The target is a DUF512 domain-containing protein from Chloroflexota.

Target sequence: MPQPRRVTLVTSVMARPVIEQFAEDIRRTERLEVQVLPIVNKFFGEEVTVAGLLCGQDVLAALEESGNLGDLVLLPRVMLDNEGVRFLDDVTVEEFKARLPVRVEFVRNAQETIDAIRSLAAPTREATAPKVTVRIQAR

Starting minibinder sequence: MSEETIDDLLLFRIAEHKIVQKYPEKILKRAKEKGESDSTVKRVLKQIEKISKDAEEAKEEFLKRRR

Modelled complex:
């Protein structure tokens, strides 16, 4: 493998232990670096430790302060409204993404997280693209 | 990905619902203290409802996996 890619998993303070467990599984199975970034809720107070009540300003501040985000930042979709347009504090997804120099995806579960990570590996499969290879072998 | 990790993630989402149910007064009080509008308070209440729905979906998935 050339060099490992890096992804950042944004999580809540409460979720950190289970997300670290998930991150270790990802490191082994997907062979990439995983940064787990728990966000402190400054908007409502530090005792509010659930991901769904984190606000866009706190998440942005933490991401900007952390640096070294890698190729993909993954956030819990539960942070957004039902339409997937904005955070509780009115920060829009468009505004959020515009402020970060890294691809951002909002995910609902472990499978969507893995799918997003594997989309980074799609160019690696290009060298043996099934369509071209299958056609040559089928002759 | 281990089956144990998947189960733990689902159990965590279920547990978040219980945490949120313990804090509705405190969460709304803080929104009012920060001078947030009525529309912001309504968004917080709607988000709490969304977390509860997410927890119910996680519970259903967890039960299906144990069979």
């Amino acid at each position: 493998m050339p060099q490992p890619r890096r992804v950042t998993l944004v999580t809540s303070v409460m979720a950190r232990p289970v997300i670290e467990q998930f991150a270790e599984d990802i490191r082994r199975t997907e062979r990439l670096e995983v940064q787990v970034l728990p966000i402190v809720n400054k908007f409502f107070g530090e005792e509010v430790t659930v991901a769904g009540l984190l606000c866009g300003q706190d998440v942005l501040a933490a991401l900007e302060e952390s640096g070294n985000l890698g190729d993909l930042v993954l956030l819990p979709r539960v942070m957004l409204d039902n339409e997937g347009v904005r955070f509780l504090d009115d920060v829009t997804v468009e505004e959020f993404k515009a402020r970060l120099p890294v691809r951002v995806e909002f995910v609902r579960n472990a499978q969507e997280t893995i799918d997003a990570i594997r989309s980074l590996a799609a160019p690696t499969r290009e060298a043996t693209a099934p369509k071209v290879t299958v056609r040559i072998q089928a002759r | 990905m281990s089956e144990e990790t998947i189960d733990d993630l689902l159990l965590f989402r279920i547990a978040e619902h219980k945490i949120v149910q313990k804090y509705p007064e405190k969460i709304l009080k803080r929104a009012k203290e920060k001078g947030e509008s009525d529309s912001t308070v309504k968004r917080v209440l709607k988000q709490i409802e969304k977390i509860s729905k997410d927890a119910e979906e996680a519970k259903e998935e967890f039960l299906k996996r144990r069979r």

All structures and binding changes described here are computed predictions, not measurements.

We begin with E16F+R43Y, comparing it with the reference, the best design so far, which for now is the starting binder. In the binder's first helix, Glu16 packs against target Val50 and hydrogen bonds to the Ala51 backbone. In its second helix, Arg43 bonds to the target's Leu88 backbone and forms a salt bridge with Asp90. Here is how the variant fares: it is predicted to bind far worse. It cannot be placed reliably on the target, so there are no new contacts to read. Losing polar anchors on both helices is a plausible cause.

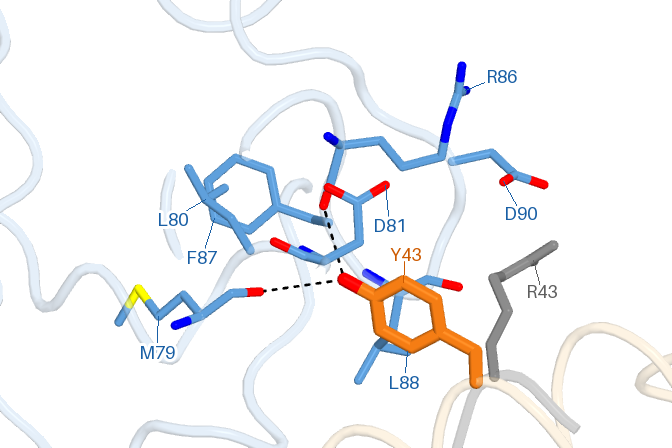
R43Y near target Arg86, Leu88 and Asp90, with the old side chain gray, the new one orange and target residues blue, as in all close-ups. Each close-up shows one of several predicted models, with close polar atoms joined by dashes; the description keeps to bonds found in a majority of the models.

E36I changes the loop between the binder's helices, where Glu36 rests on target Phe43. With this substitution, predicted binding comes out about equal to the reference, which stays. Isoleucine touches both Phe43 and Phe44 of the target, but small losses elsewhere may offset that gain.

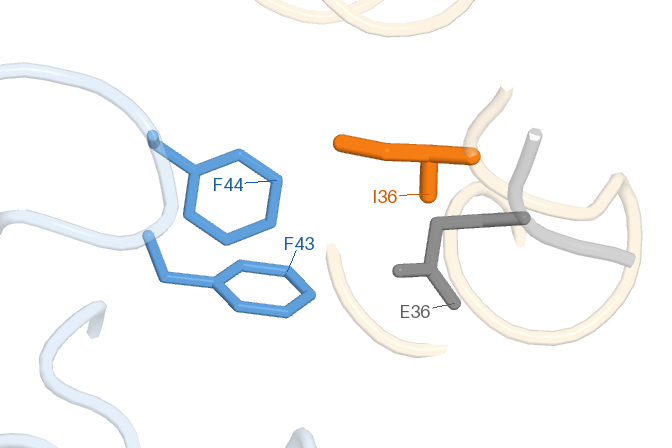
E36I beside target Phe43 and Phe44.

Next is M1I+Q47N. The binder's terminal Met1 lies against target Phe22 and Ile114. Its Gln47, in the second helix, hydrogen bonds to the target backbone at Gly52, Val78 and Met79 and packs against Leu53 and Leu88. Applied to the reference, the pair is neutral for predicted binding and is not kept. Ile1 adds contact with target Asp25, while Asn47 loses Leu53 but preserves the backbone bonds. A shorter amide can apparently do the same polar job.

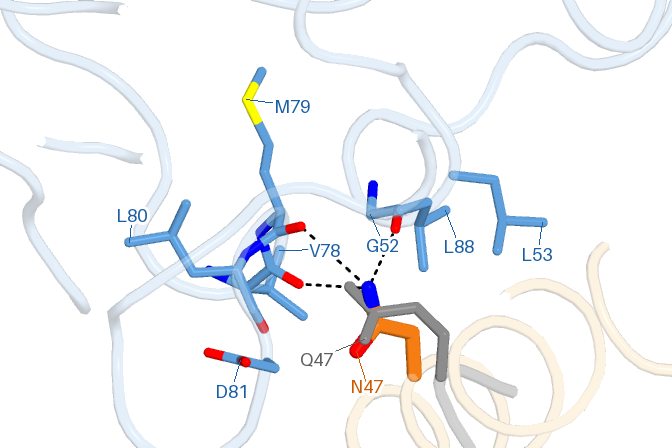
Q47N among target Gly52, Val78, Met79 and Leu88.

R30A+R43Y replaces two binder arginines. Arg30, in the first helix, packs on target Phe44, bonds to its backbone and pairs with Glu47, while Arg43 holds target Leu88 and Asp90. This variant is predicted to bind worse, and no dependable bound arrangement emerges. Neither replacement can form a salt bridge. R43Y is common to both variants that could not be placed, which makes it a suspect, though it has not been tested alone.

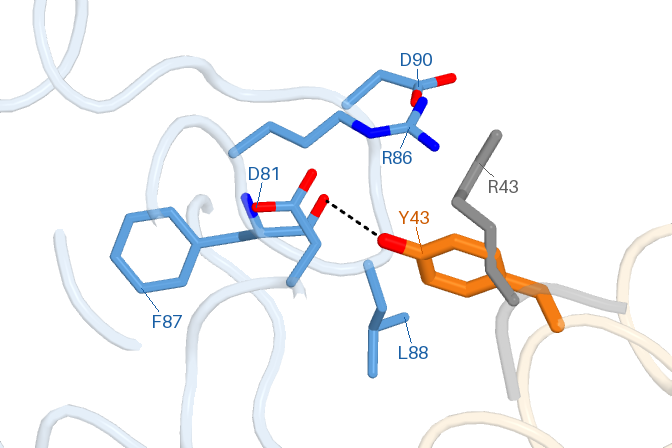
R43Y near target Asp81, Arg86, Leu88 and Asp90.

In A31K, the residue replaced is a first-helix alanine that only grazes target Phe44. With lysine here, computed binding comes out stronger, and A31K enters the reference. The lysine makes no lasting contact with the target, although binder Ile48 now packs against target Leu53. The contacts do not really explain the gain.

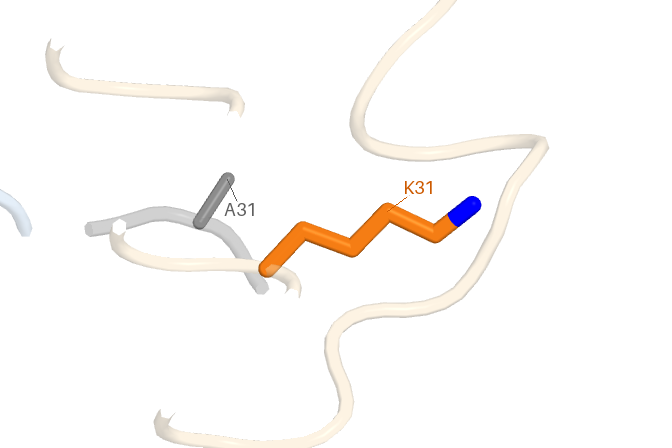
A31K, with the old binder laid onto the new pose and no target residue close enough to draw.

R13L alters another first-helix position, where Arg13 brushes target Arg108 and Asn109. Applied to the reference, it disfavors predicted binding and is dropped. Leucine finds no steady partner, and binder Gln47 loses its bond to the target's Met79 backbone. Exposing a hydrophobic side chain with nothing to cover it may be a cost, but the contacts leave the cause uncertain.

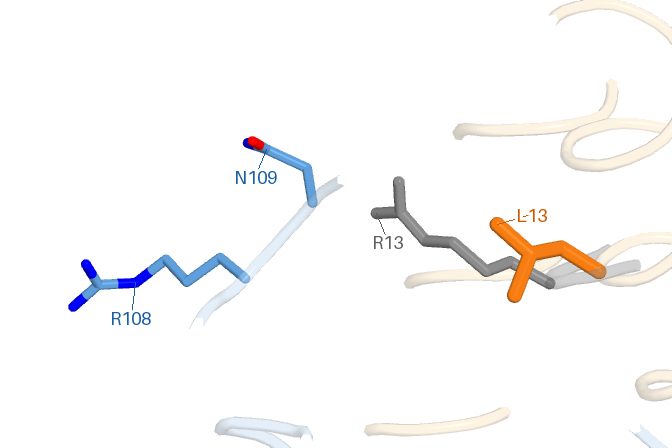
R13L near target Arg108 and Asn109.

Now consider F12L+I19Q, both in the first helix. Binder Phe12 covers target Met14, Ala15 and Val18, and Ile19 packs against target Met14 and Val50. The prediction is that this variant binds far better, so both substitutions are carried forward. Leu12 retains Met14 and Ala15. Gln19 keeps the old packing, adds target Val48, and hydrogen bonds to the Thr49 side chain and the backbone of Thr49 and Val50. Loops often leave backbone groups unpaired, and an amide can satisfy them where isoleucine cannot. That is the likeliest explanation, although Leu12 may share the credit.

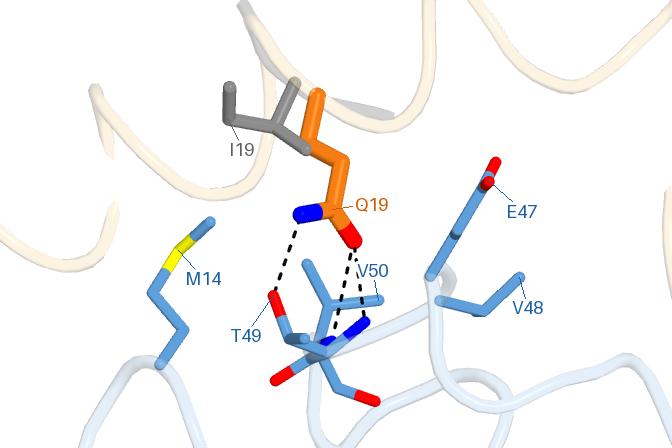
I19Q with target Met14, Val48, Thr49 and Val50.

In R13P+Q47M, binder Arg13 has no steady partner to lose, whereas Gln47 now bonds to the target backbone at Gly52 and Val78 and touches Leu88. With this pair, modelled binding comes out weaker, and the reference stands. Pro13 makes no lasting contact, and Met47 packs on target Leu80 without the backbone bonds. Proline also tends to disrupt a helix, so either change could be responsible.

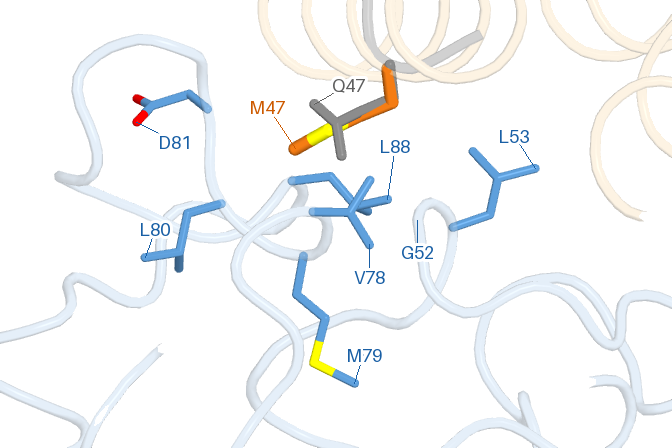
Q47M among target Gly52, Val78, Leu80 and Leu88.

D8E+L12N changes neighboring turns of the first helix. Binder Asp8 touches target Val18 and hydrogen bonds to Gln21, while Leu12 covers target Met14 and Ala15. Applied to the reference, the pair strongly disfavors predicted binding and is discarded. Glu8 keeps Gln21 but leaves Val18, and Asn12 shifts from Met14 toward Val18. Binder Gln19 also loses its bond to target Val50. A polar asparagine is probably a poor cover for this hydrophobic patch, though its effect is not isolated.

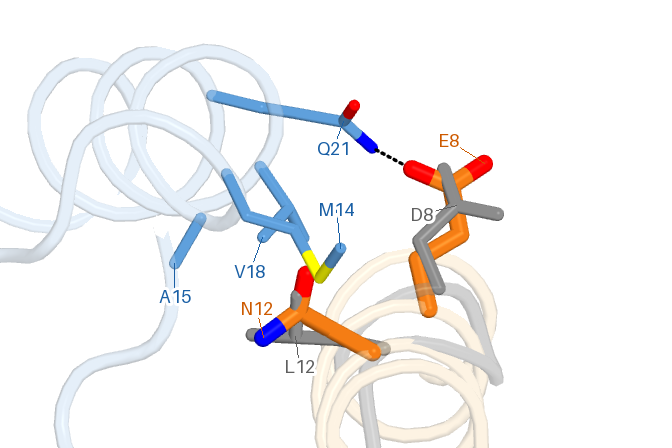
L12N and D8E facing target Met14, Ala15, Val18 and Gln21.

M1I now appears alone. In the current reference, binder Met1 packs against target Phe22 and Ala110. This variant is predicted to bind far worse and is not kept. Ile1 retains Phe22 but trades Ala110 for Asp25, suggesting that a branched side chain lacks methionine's flexible reach. The earlier neutral result included Q47N and came from a reference in which Met1 touched Ile114 instead, so context may matter.

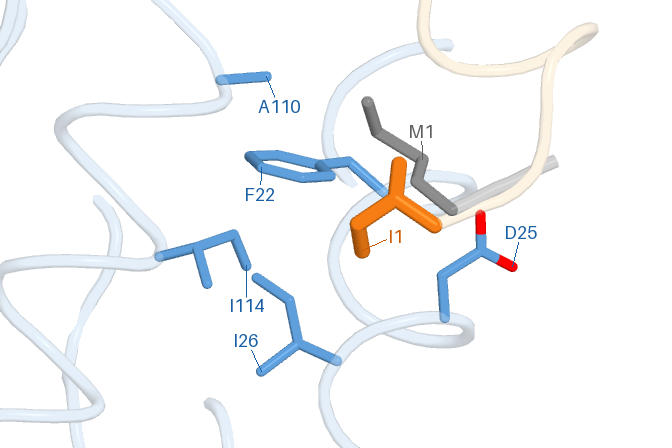
M1I among target Phe22, Asp25, Ala110 and Ile114.

E36I+Q47Y replaces binder Glu36, now barely reaching target Phe43, and Gln47, bonded to the target's Gly52 and Val78 backbone. With these substitutions, predicted binding comes out weaker, leaving the reference unchanged. Ile36 again touches target Phe43 and Phe44. Tyr47 packs widely, on target Val50, Gly52, Leu53 and Val78, but keeps only the Gly52 bond, and binder Lys50 loses its hold on target Val78 and Leu80. Since E36I was neutral earlier, tyrosine is the likelier cause: extra packing need not repay lost hydrogen bonds.

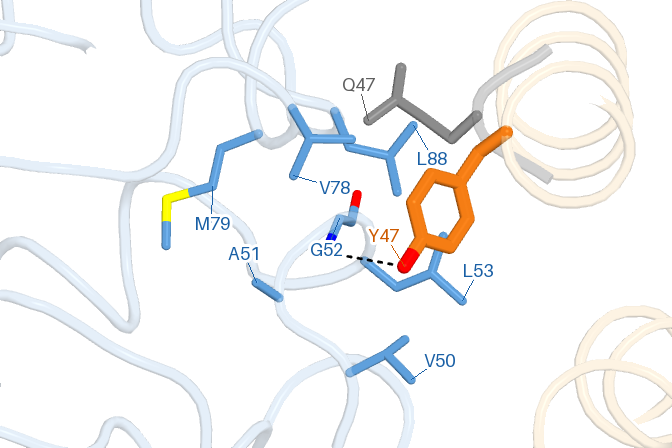
Q47Y among target Val50, Gly52, Leu53 and Val78.

D8S+Y23F involves binder Asp8, which contacts target Val18 and Gln21, and Tyr23, which packs on target Val48 from the first helix. Applied to the reference, the pair is neutral for computed binding and is not adopted. Ser8 keeps Val18 but loses the Gln21 bond, while Phe23 spreads over target Phe44, Val48 and Leu53. The changes may cancel, or both positions may simply be tolerant.

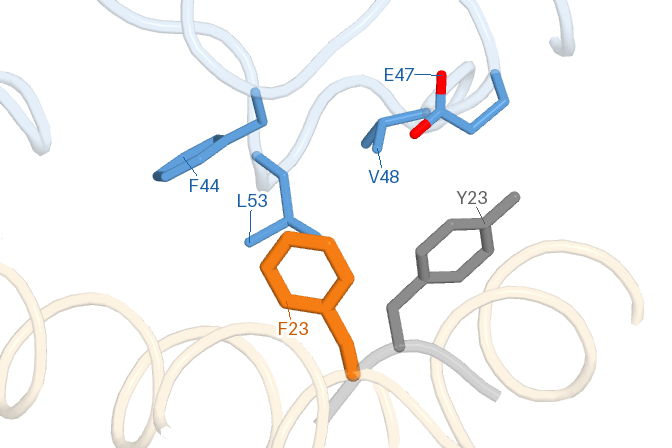
Y23F with target Phe44, Val48 and Leu53.

In E4W+R43K, binder Glu4 has no steady target contact. Arg43 sits near the like-charged target Arg86, packs and hydrogen bonds at Leu88, and pairs with Asp90. The variant is predicted to bind far worse and is set aside. Trp4 finds no partner, and Lys43 keeps only the salt bridge. Charge alone seems insufficient here, since arginine's broad, flat end can reach the backbone as well. The unpartnered tryptophan may also contribute, as binder Thr5 and Asp8 nearby lose their bonds to target Gln21.

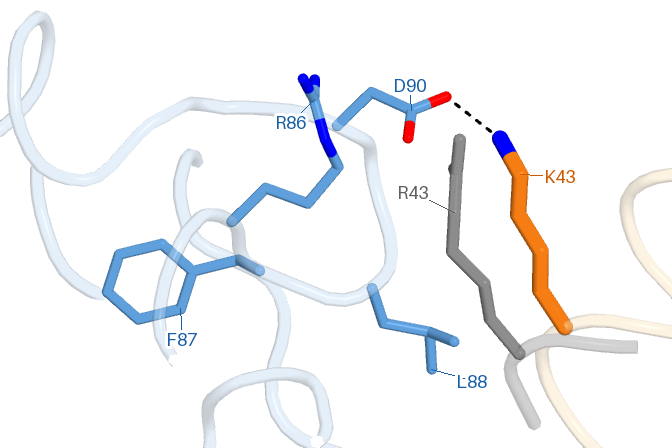
R43K beside target Arg86, Leu88 and Asp90.

D8Y+Q19Y replaces binder Asp8, at target Val18 and Gln21, and Gln19, with its hydrogen bonds to target Thr49 and Val50. With both tyrosines, modelled binding comes out far weaker, and neither is kept. Tyr8 packs on Val18 and Gln21 without a hydrogen bond, and Tyr19 only packs on Val50. Because the Gln21 bond was dispensable in D8S+Y23F, the lost bonds at position 19 are the more likely cause.

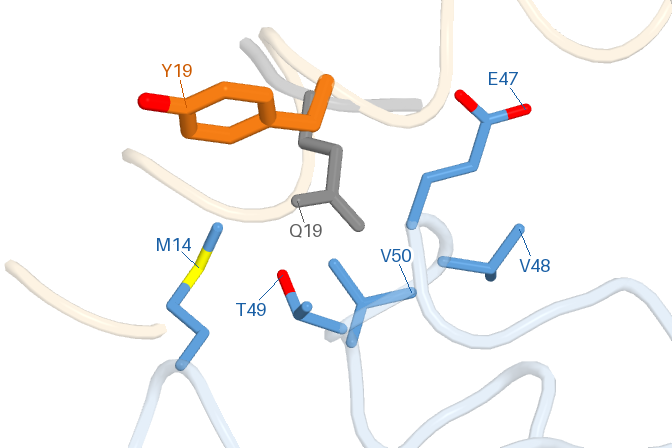
Q19Y with target Met14, Val48, Thr49 and Val50.

Q47F by itself removes the binder amide that bonds to target Gly52 and Val78. Applied to the reference, it strongly disfavors predicted binding and is dropped. The ring lies against target Leu80, Asp81, Phe87 and Leu88, but offers the backbone no hydrogen bond, and contacts are lost as far away as binder Asp8. Together with the methionine and tyrosine variants, this suggests that the site needs a compact polar group despite its hydrophobic surroundings.

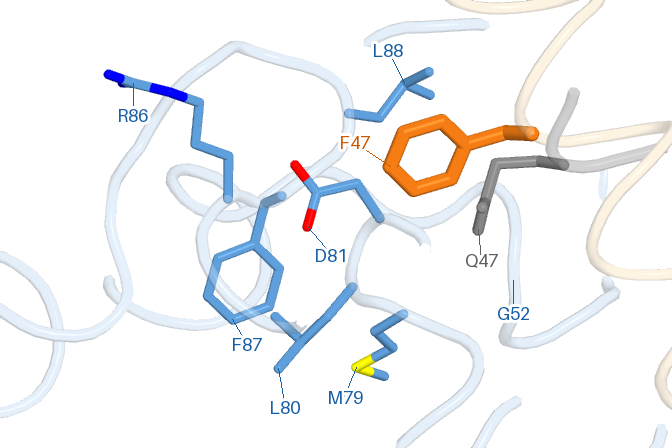
Q47F among target Gly52, Leu80, Asp81, Phe87 and Leu88.

E16K reverses the charge of binder Glu16, which now packs on target Met14 and Val50. The prediction for this variant is much weaker binding, so glutamate stays. Lys16 retains only Val50, and binder Val20 and Tyr23 lose their packing on target Val50 and Val48. No salt bridge is broken, so the cause may be a disturbed fit along this target loop, with any role for charge uncertain.

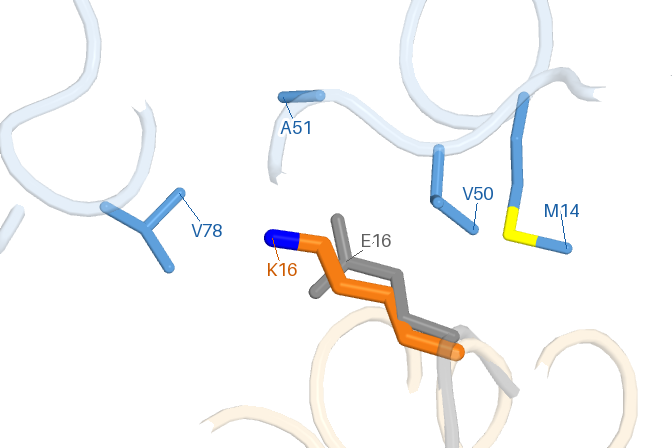
E16K near target Met14, Val50 and Ala51.

E4H+Q19H changes the unengaged binder Glu4 together with Gln19, the partner of target Thr49 and Val50. With the two histidines, predicted binding comes out far weaker, and the reference stands. His4 only skims target Gln21, while His19 touches Met14 and makes no bonds to the loop. Histidine is polar, but its rigid ring probably cannot put donors and acceptors where glutamine does.

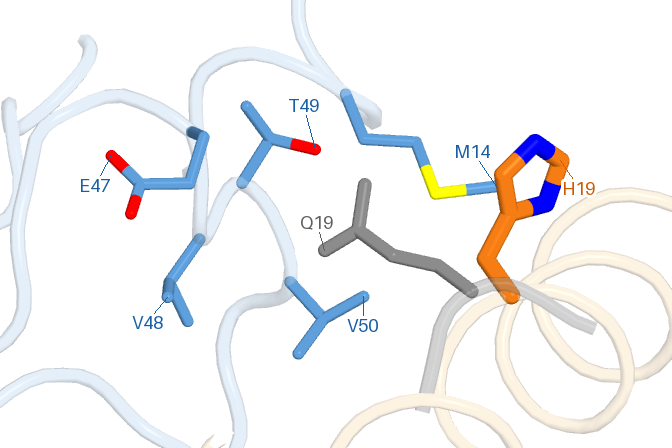
Q19H with target Met14, Thr49 and Val50.

In A15R+Q47N, the binder's first-helix Ala15 lightly touches target Met14, and Gln47 bonds to target Gly52 and Val78 while packing on Leu88. Applied to the reference, the pair favors predicted binding, and both substitutions are carried forward. Arg15 only grazes target Met14 and Val18. Asn47 gives up Leu88 but keeps the backbone bonds, and binder Thr40 gains a bond to the target's Leu88 backbone. The shorter amide may let the second helix settle closer, but Q47N was part of a neutral pair earlier, and neither change can be credited alone.

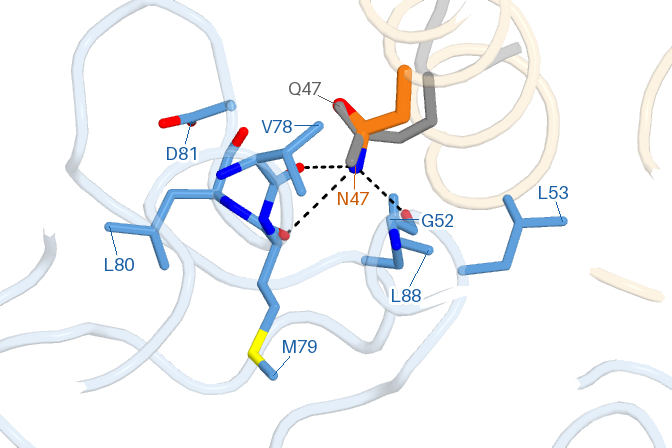
Q47N among target Gly52, Val78 and Leu88.

M1I+K26L replaces binder Met1, on target Phe22 and Ala110, and Lys26, a first-helix residue with no steady partner. This variant is predicted to bind far worse and is not kept. Ile1 touches target Phe22, Asp25 and Ile114 but again misses Ala110, while Leu26 just brushes target Glu47 and Val48. Binder Gln19 also loses its bonds to target Thr49. The result agrees with M1I alone, though Leu26 may add to the cost.

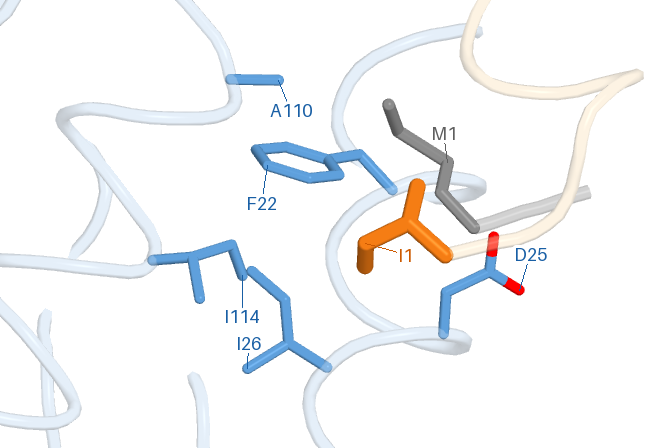
M1I beside target Phe22, Asp25, Ala110 and Ile114.

The best design overall therefore carries F12L+A15R+I19Q+A31K+Q47N. It has a confidently modelled interface and is predicted to bind far better than the starting binder.

Its sequence is: MSEETIDDLLLLRIREHKQVQKYPEKILKRKKEKGESDSTVKRVLKNIEKISKDAEEAKEEFLKRRR

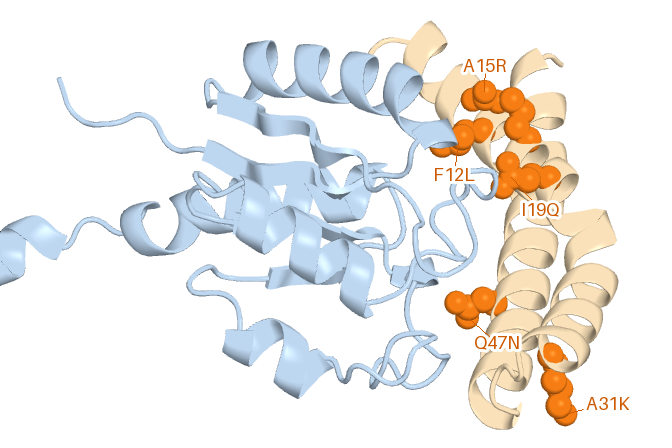
The whole final complex, with the target pale blue, the binder pale orange and the side chains that differ from the start as orange spheres.

For this target, the predictions favor amides that hydrogen bond to loop and helix backbone, surrounded by hydrophobic packing. At binder position 19 they favor glutamine, reaching target Thr49 and Val50. At position 47 they favor asparagine or glutamine, reaching target Gly52 and Val78. Arginine suits position 43, where it engages both the target's Leu88 backbone and Asp90. Around these anchors, the preferred binder has leucine at 12 and glutamate at 16 against target Met14, and methionine at 1 against target Phe22 and Ala110. Positions 8, 23 and 36 appear to allow some variation, while lysine at 31 helps for reasons that remain unclear.

The predictions argue against rings at 19, large hydrophobic or aromatic side chains at 47, lysine at 16, leucine at 13 and, in the improved designs, isoleucine at 1. Less certainly, since these changes came only in pairs, they discourage asparagine at 12 and replacing Arg43. Above all, they favor keeping the hydrogen bonds at the anchor positions over trading them for more packing.